# Design review: an antibody Fv against an archaeal FeoA-like protein

The target is an archaeal ferrous iron transporter FeoA-like domain-containing protein, or possibly one domain of it: MEDNLIPLSSLKKKTTGKITSIDGGHQIKKRLQAMGIYDGTYVSVKTKQPFHGPLTIEVRGTQMTIGRGMANKIRVEVIE

The starting Fv is: VH: QVQLVQSGAEVKKPGSSVKVSCKASGGVDPFLPTHWVRQAPGQGLEWMGEIYPHDGITDYNQRFKGRVTITADESTSTAYMELSSLRSEDTAVYYCARVLLDEGGKISAIWGQGTLVTVSS VL: DIVMTQTPLSLSVTPGQPASISCRSSQSLDKYTDDKDLHWYLQKPGQSPQLLIYEISDRASGVPDRFSGSGSGTDFTLKISRVEAEDVGVYYCMQTRPTTITFGQGTKLEIK

Co-folded model of the target and the binder:
Amino acid sequence: MEDNLIPLSSLKKKTTGKITSIDGGHQIKKRLQAMGIYDGTYVSVKTKQPFHGPLTIEVRGTQMTIGRGMANKIRVEVIE
Amino acid sequence: QVQLVQSGAEVKKPGSSVKVSCKASGGVDPFLPTHWVRQAPGQGLEWMGEIYPHDGITDYNQRFKGRVTITADESTSTAYMELSSLRSEDTAVYYCARVLLDEGGKISAIWGQGTLVTVSS
Amino acid sequence: DIVMTQTPLSLSVTPGQPASISCRSSQSLDKYTDDKDLHWYLQKPGQSPQLLIYEISDRASGVPDRFSGSGSGTDFTLKISRVEAEDVGVYYCMQTRPTTITFGQGTKLEIK
């Protein structure tokens, strides 16, 4: 069991995660890769909207929006 | 001002399917989900599932496993919920709902007017 | 699934008196997260539900300050400091942990 692996949607604000895997098919992985999101990418969560709303994340100094459904498919290891 | 307008009431026989529509009048933020909630007469609220228009990802209440399908059409700002293999206990008012952020970042929720689906033989 | 249990299921309150509704979850709503995944809805007779409190304690737009929410872990409370006639209806707590949403069974509030 991978107890230290959590979905990106669960990563606490002001905490950095390292992406370890993406649960999804080739199309989901390609879409995320085009956004600069892939295994080994460092990510932090800036904001979360309630009621399964989107996250604002920061990747390599750039902020972007990701839907909660897609964030649930991204696994991270908590670094800080 | 955003409103959610649902399709009209339906009467269905057991074993058939129903598809309820939910149109947003003020546009749709594709990152926000549309939720579907039902309420049987005299009963509480039951969440059925959600769809994110941005990527089409859905999540379903496991109680409806295999019977509910939620879709969205971004070009018409409309979400759909289809429930198959209807039973009499599926008689309920079906609601769609969304969460909105106003100018100050305050949260509000909007609900459709509800669609009564009656399942009887 | 996370089961939400409300108490009491029914309240009868004299106008101007306080009311308190309890909501307990079968699992912690804040373990391993900083999300505040507990909210309150009011459904007035004949109406769609309306959001009352979101994220445990934040009032939705237009909600008077006599409504307040609190709690953590598995135990959450909605308080009405002075009940008014317009407050009648059924109150639901609702949890929004990933990936499912569940409601409490509802608390009917009536005026004596």

Binder residues carry H: for the heavy chain or L: for the light chain, and target residues have no prefix. Numbering runs sequentially along each chain and follows no antibody scheme.

The site centres on the target loop containing Pro50, Phe51 and His52. Hydrophobic and aromatic side chains from both binder chains surround Phe51, while H:His35 hydrogen-bonds to its backbone and H:Glu50 to His52. The heavy chain also covers the strand residues Pro54 and Thr65 and the helix from Arg68 to Lys73. Aspartates in CDR-L1 face a basic patch formed by Lys12, Lys13 and Lys48.

All structures and changes in binding described here are predictions, not measurements. Each mutant is compared with the parent sequence, meaning the best design up to that point.

## 1. L:R97L

This mutant ranks about level with the starting sequence, which remains the parent. L:Arg97 in CDR-L3 hydrogen-bonds to His52 through its backbone, and leucine does the same. A main-chain contact can survive a change of side chain, which probably explains why the charge is dispensable.

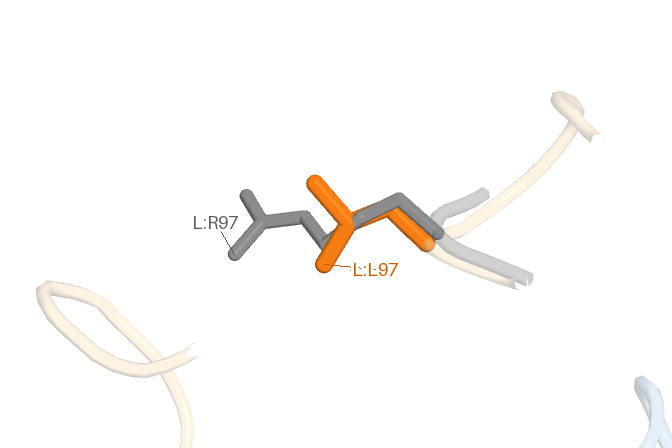
L:R97L is shown with the old side chain in gray and the new in orange; target residues, blue in the close-ups, are too distant to appear here. Dashes in these pictures mark polar contacts in a single prediction; the text counts only contacts that most of the models share.

## 2. L:E55L + L:T96I

The pair makes no appreciable difference and is not kept. Leucine at L:55 in CDR-L2 rests against Pro50 as glutamate does. In CDR-L3, L:Ile96 touches both Phe51 and His52 but lacks the threonine's backbone hydrogen bond to His52.

Elsewhere, the L:Pro98 backbone gains hydrogen bonds to His52 and Asn72, H:Phe31 reaches Gly67, and L:Asp35 stops packing against Lys48. These gains and losses may cancel.

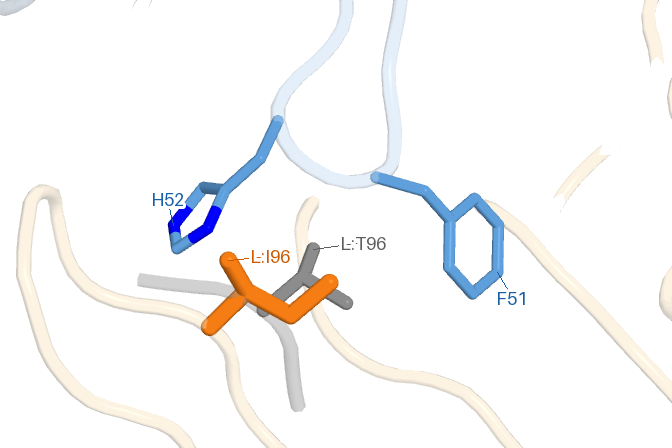
L:T96I is shown beside target Phe51 and His52.

## 3. H:I57H + H:V99W

The ranking holds steady, so the parent sequence stays. Histidine at H:57 in CDR-H2 keeps the isoleucine's contacts with Gly69 and Lys73 but loses Met70. Tryptophan at H:99 in CDR-H3 meets Phi51 just as valine does, so the larger side chain appears to fit without finding a new partner.

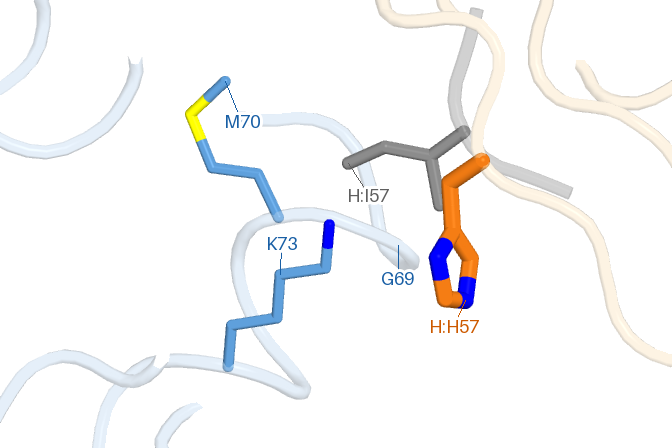
H:I57H is shown with target Gly69, Met70 and Lys73.

## 4. L:E55G

The modelled interface is about as good as before, and glycine is not adopted. Removing the glutamate side chain ends this position's contact with Pro50. That contact seems to contribute little, perhaps because H:Ile107 also covers the proline.

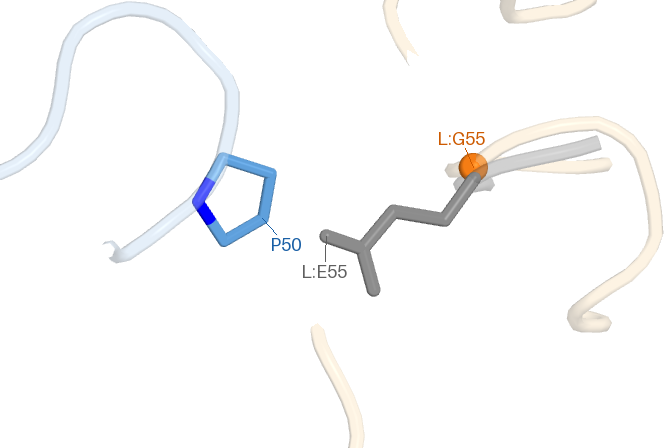
L:E55G is shown next to target Pro50.

## 5. H:F31L

Leucine ranks alongside phenylalanine, which is retained. This CDR-H1 position still lies against Pro54 and Thr65 and now also touches Gly67. The patch appears to accept an aliphatic side chain as readily as an aromatic ring.

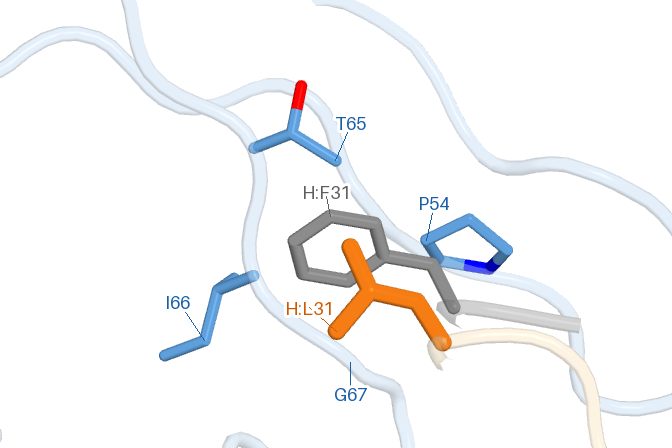
H:F31L is shown with target Pro54, Thr65, Ile66 and Gly67.

## 6. L:D34H

This replacement leaves the ranking essentially unchanged and is set aside. L:Asp34 in CDR-L1 touches Lys12, hydrogen-bonds to the Lys13 backbone and forms a salt bridge with Lys48. Histidine keeps only the Lys12 contact. The lost polar interactions may offer little net benefit, as is common where water competes for them.

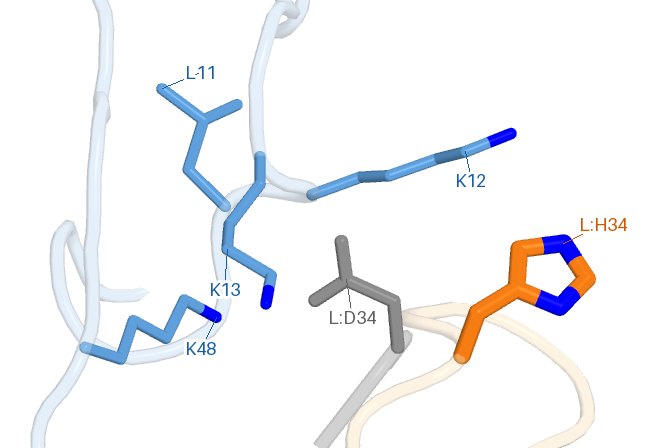
L:D34H is shown among target Leu11, Lys12, Lys13 and Lys48.

## 7. L:T33L

The mutant ranks lower and is dropped. L:Thr33 only grazes Ser10, Lys12 and Lys48. Leucine settles against Ser10, while nearby L:Asp35 loses its packing with Lys48. A larger nonpolar group may sit poorly on this polar surface or shift CDR-L1. The lost packing is unlikely to be the whole explanation, since mutant 2 loses it without a net penalty.

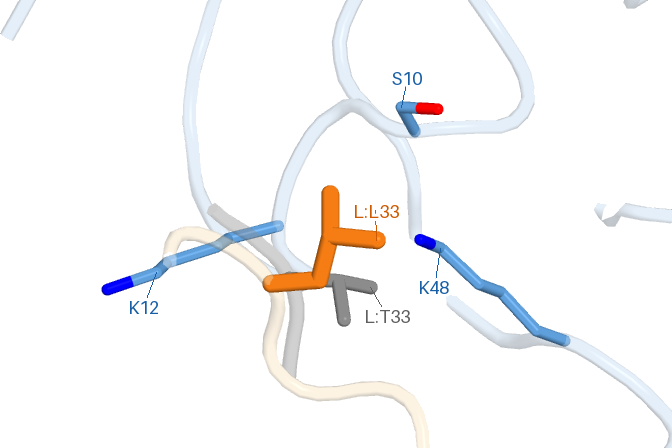
L:T33L is shown with target Ser10, Lys12 and Lys48.

## 8. L:P98Q

The modelled interface improves, and this mutant becomes the parent sequence. L:Pro98 in CDR-L3 makes only glancing contact with Ser9, His52 and Asn72. Glutamine forms a backbone hydrogen bond to His52, and H:Phe31 gains contact with Ile66.

Removing the proline ring may let the loop settle more comfortably against His52. Proline also makes a backbone bond to His52 in mutant 2, so the bond alone may not account for the gain.

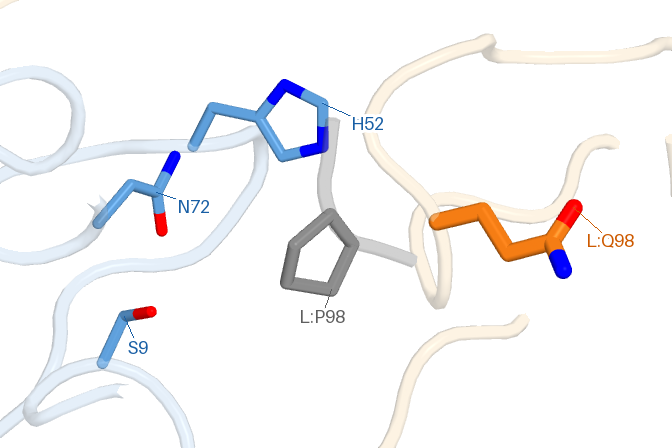
L:P98Q is shown near target Ser9, His52 and Asn72.

## 9. L:Y32K

Against the new parent sequence, lysine brings no clear change and is not kept. L:Tyr32 in CDR-L1 lies against Met1 and Glu2 and hydrogen-bonds to the Met1 backbone. Lysine exchanges these contacts for a salt bridge with Asp3, apparently an even trade at the target's acidic N-terminal segment.

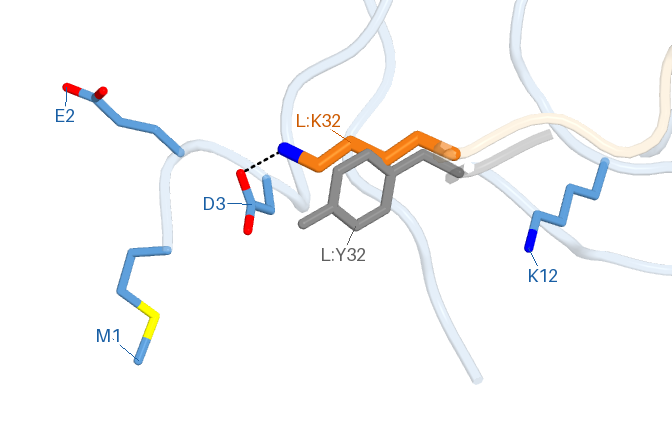
L:Y32K is shown with target Met1, Glu2, Asp3 and Lys12.

## 10. L:Y32F

The ranking is much the same, and tyrosine stays. Phenylalanine, which lacks the hydroxyl, keeps the Glu2 contact but loses both the hydrogen bond and the packing with Met1. This suggests that holding the target's first residue matters little.

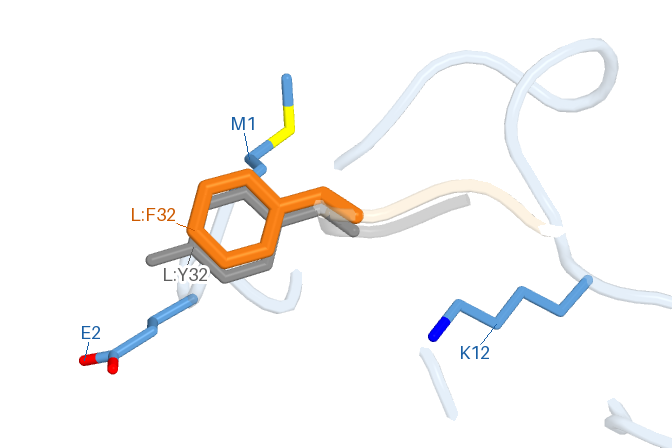
L:Y32F is shown beside target Met1, Glu2 and Lys12.

## 11. H:F31L

With L:Gln98 now present, this replacement is again neutral and is not carried forward. Leucine keeps Pro54 and Thr65 but gives up the phenylalanine's contact with Ile66. That contact is therefore unlikely to be the main source of the gain in mutant 8.

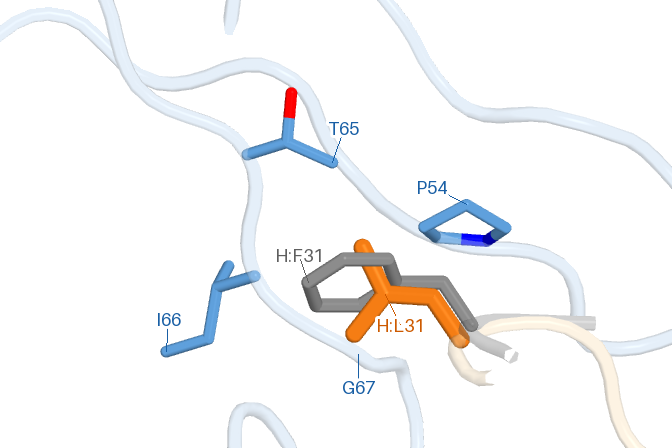
H:F31L is shown against target Pro54, Thr65, Ile66 and Gly67.

## 12. H:V99M + L:I101S

This mutant roughly ties with the parent sequence and does not displace it. Methionine at H:99 maintains contact with Phi51, whereas the small serine at L:101 in CDR-L3 loses the isoleucine's contact with His52.

The heavy chain adjusts as well. H:Ile57 reaches Ile28, H:Ile107 reaches Phe51, and H:Asp59 forms a salt bridge with Lys73. In exchange, H:Phe31 loses Ile66, H:Leu32 loses Pro54, and H:Pro33 loses His52. Contacts seem to be redistributed with no net benefit.

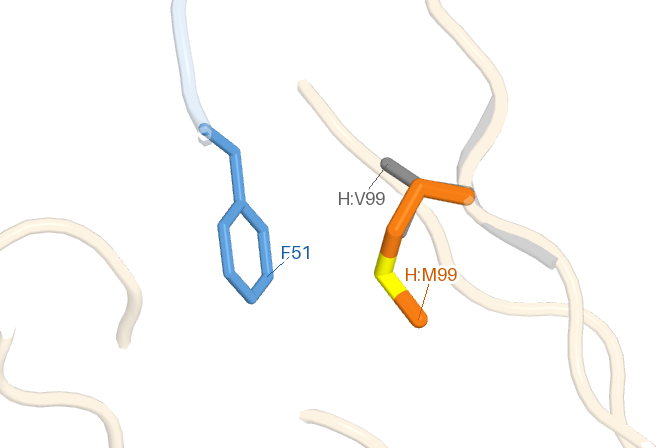
H:V99M is shown at target Phe51, with the old binder superimposed on the new pose.

## 13. H:Y52F + L:Y54D

The modelled interface deteriorates, and neither replacement is kept. Phenylalanine at H:52 in CDR-H2 preserves the tyrosine's packing with Arg68 and Gly69. Aspartate at framework position L:54 loses the tyrosine's contact with Phi51, and the Fv adopts a different pose. Putting a charge in place of an aromatic wall beside Phi51 is a plausible cause, but neither replacement is tested alone.

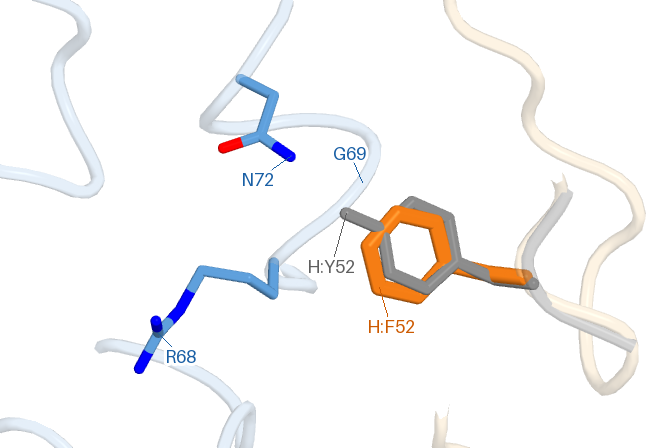
H:Y52F is shown with target Arg68, Gly69 and Asn72, with the old binder superimposed on the new pose.

## 14. H:V99I + L:Y32I

No real shift in rank follows, and the parent sequence stands. Isoleucine at H:99 contacts Phi51, as valine, methionine and tryptophan do. L:Ile32 gives up the tyrosine's contacts with Met1 and Glu2 and only brushes Ile6, Ser10 and Lys12, further evidence that the N-terminal contacts are optional.

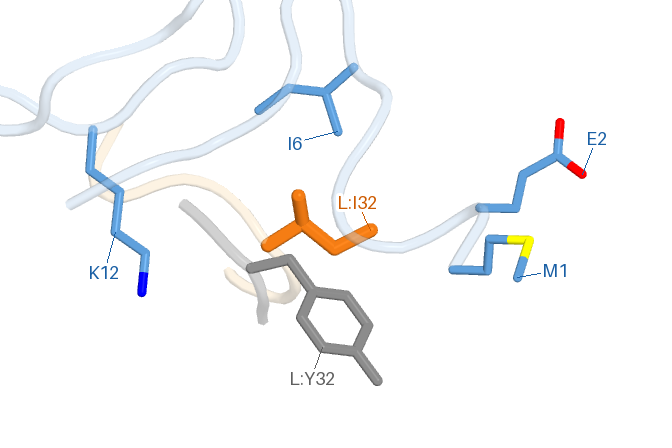
L:Y32I is shown with target Met1, Glu2, Ile6 and Lys12.

## 15. H:H35V

Valine ranks lower than histidine and is discarded. H:His35 in CDR-H1 hydrogen-bonds to the Phi51 backbone, which the short, nonpolar valine side chain cannot do. H:Ile107 gains contact with Phi51, but H:Phe31 loses Ile66, H:Leu32 loses Pro54, and H:Ile57 loses Lys73. The histidine probably both satisfies a backbone polar group and helps position the heavy chain.

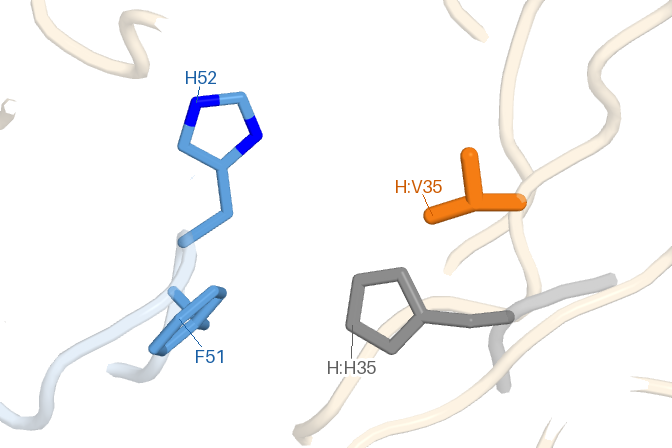
H:H35V is shown beside target Phi51 and His52.

## 16. H:T34V + H:I57L

This mutant ranks higher, and both replacements enter the parent sequence. Neither threonine nor valine at H:34 in CDR-H1 makes lasting contact with the target. Leucine at H:57 touches Gly69, Met70 and Lys73 just as isoleucine does, and H:Leu32 loses its packing with Pro54.

The contacts do not explain the gain. Valine might support the loop from within, or leucine might fit the helix better, but their effects cannot be separated.

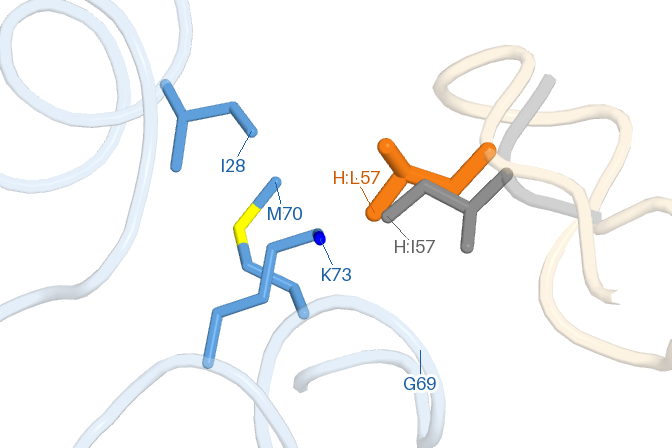
H:I57L is shown with target Ile28, Gly69, Met70 and Lys73.

## 17. H:L32F

With phenylalanine the modelled interface improves, and the replacement is kept. In the parent sequence, H:Leu32 of CDR-H1 only skims Gln49 and Pro54. The larger, flat ring lies against Gln49, Gly53 and Pro54, probably filling space that leucine leaves beside the central loop. L:Asp35 also gains a salt bridge with Arg68, which may contribute.

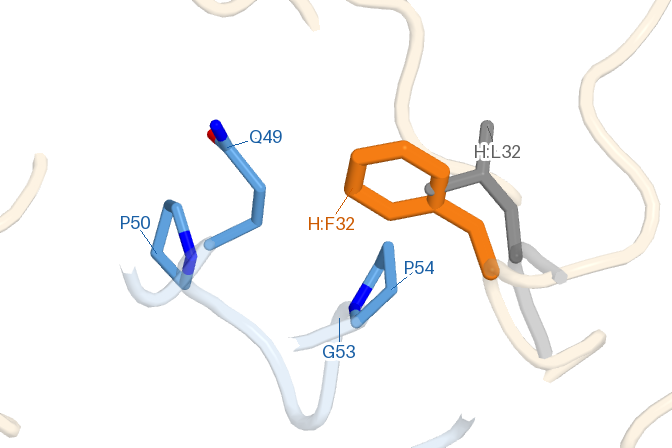
H:L32F is shown with target Gln49, Pro50, Gly53 and Pro54.

## The best design and what the target wants

The best design carries H:L32F + H:T34V + H:I57L + L:P98Q. It ranks far higher than the start, and its interface is predicted with confidence.

Its sequence is: VH: QVQLVQSGAEVKKPGSSVKVSCKASGGVDPFFPVHWVRQAPGQGLEWMGEIYPHDGLTDYNQRFKGRVTITADESTSTAYMELSSLRSEDTAVYYCARVLLDEGGKISAIWGQGTLVTVSS VL: DIVMTQTPLSLSVTPGQPASISCRSSQSLDKYTDDKDLHWYLQKPGQSPQLLIYEISDRASGVPDRFSGSGSGTDFTLKISRVEAEDVGVYYCMQTRQTTITFGQGTKLEIK

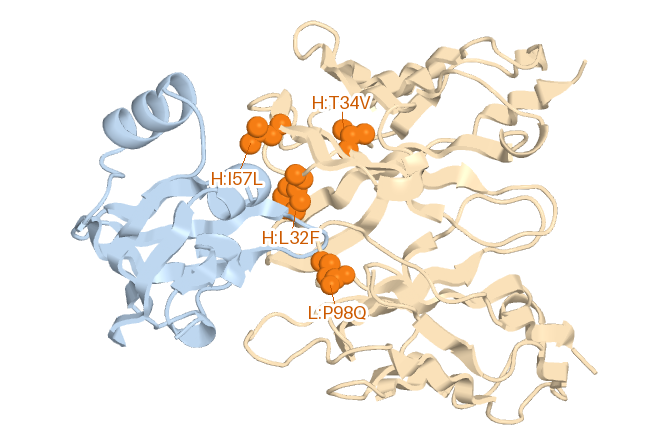
The whole final complex is shown with the target in pale blue, the binder in pale orange and side chains that differ from the start as orange spheres.

The predictions favor a binder that encloses Phi51 and supplies hydrogen bonds to its loop. H:Val99, H:Ile107, L:His39, L:Leu51, L:Tyr54, L:Met94 and L:Thr96 form the largely hydrophobic enclosure. H:His35 bonds to the Phi51 backbone, while H:Glu50 and the backbones of L:Thr96 and L:Gln98 bond to His52. Several of these positions are never varied, so their importance is inferred from contacts alone.

Around that core, the predictions favor an aromatic ring at H:32, a hydrophobic side chain at H:31, and glutamine over proline at L:98. They also favor leucine at H:57 against the helix, in combination with valine at H:34. H:99 accepts hydrophobic residues of several sizes in the combinations tried, and the replacements at L:32, L:34, L:55 and L:97 have little effect.

For predicted binding, the changes to avoid are removing the hydrogen-bonding side chain at H:35 and placing a bulky nonpolar residue such as leucine at L:33. Exchanging the ring at L:54 for a charge is probably also unfavorable, though that evidence comes only from its pairing with H:Y52F.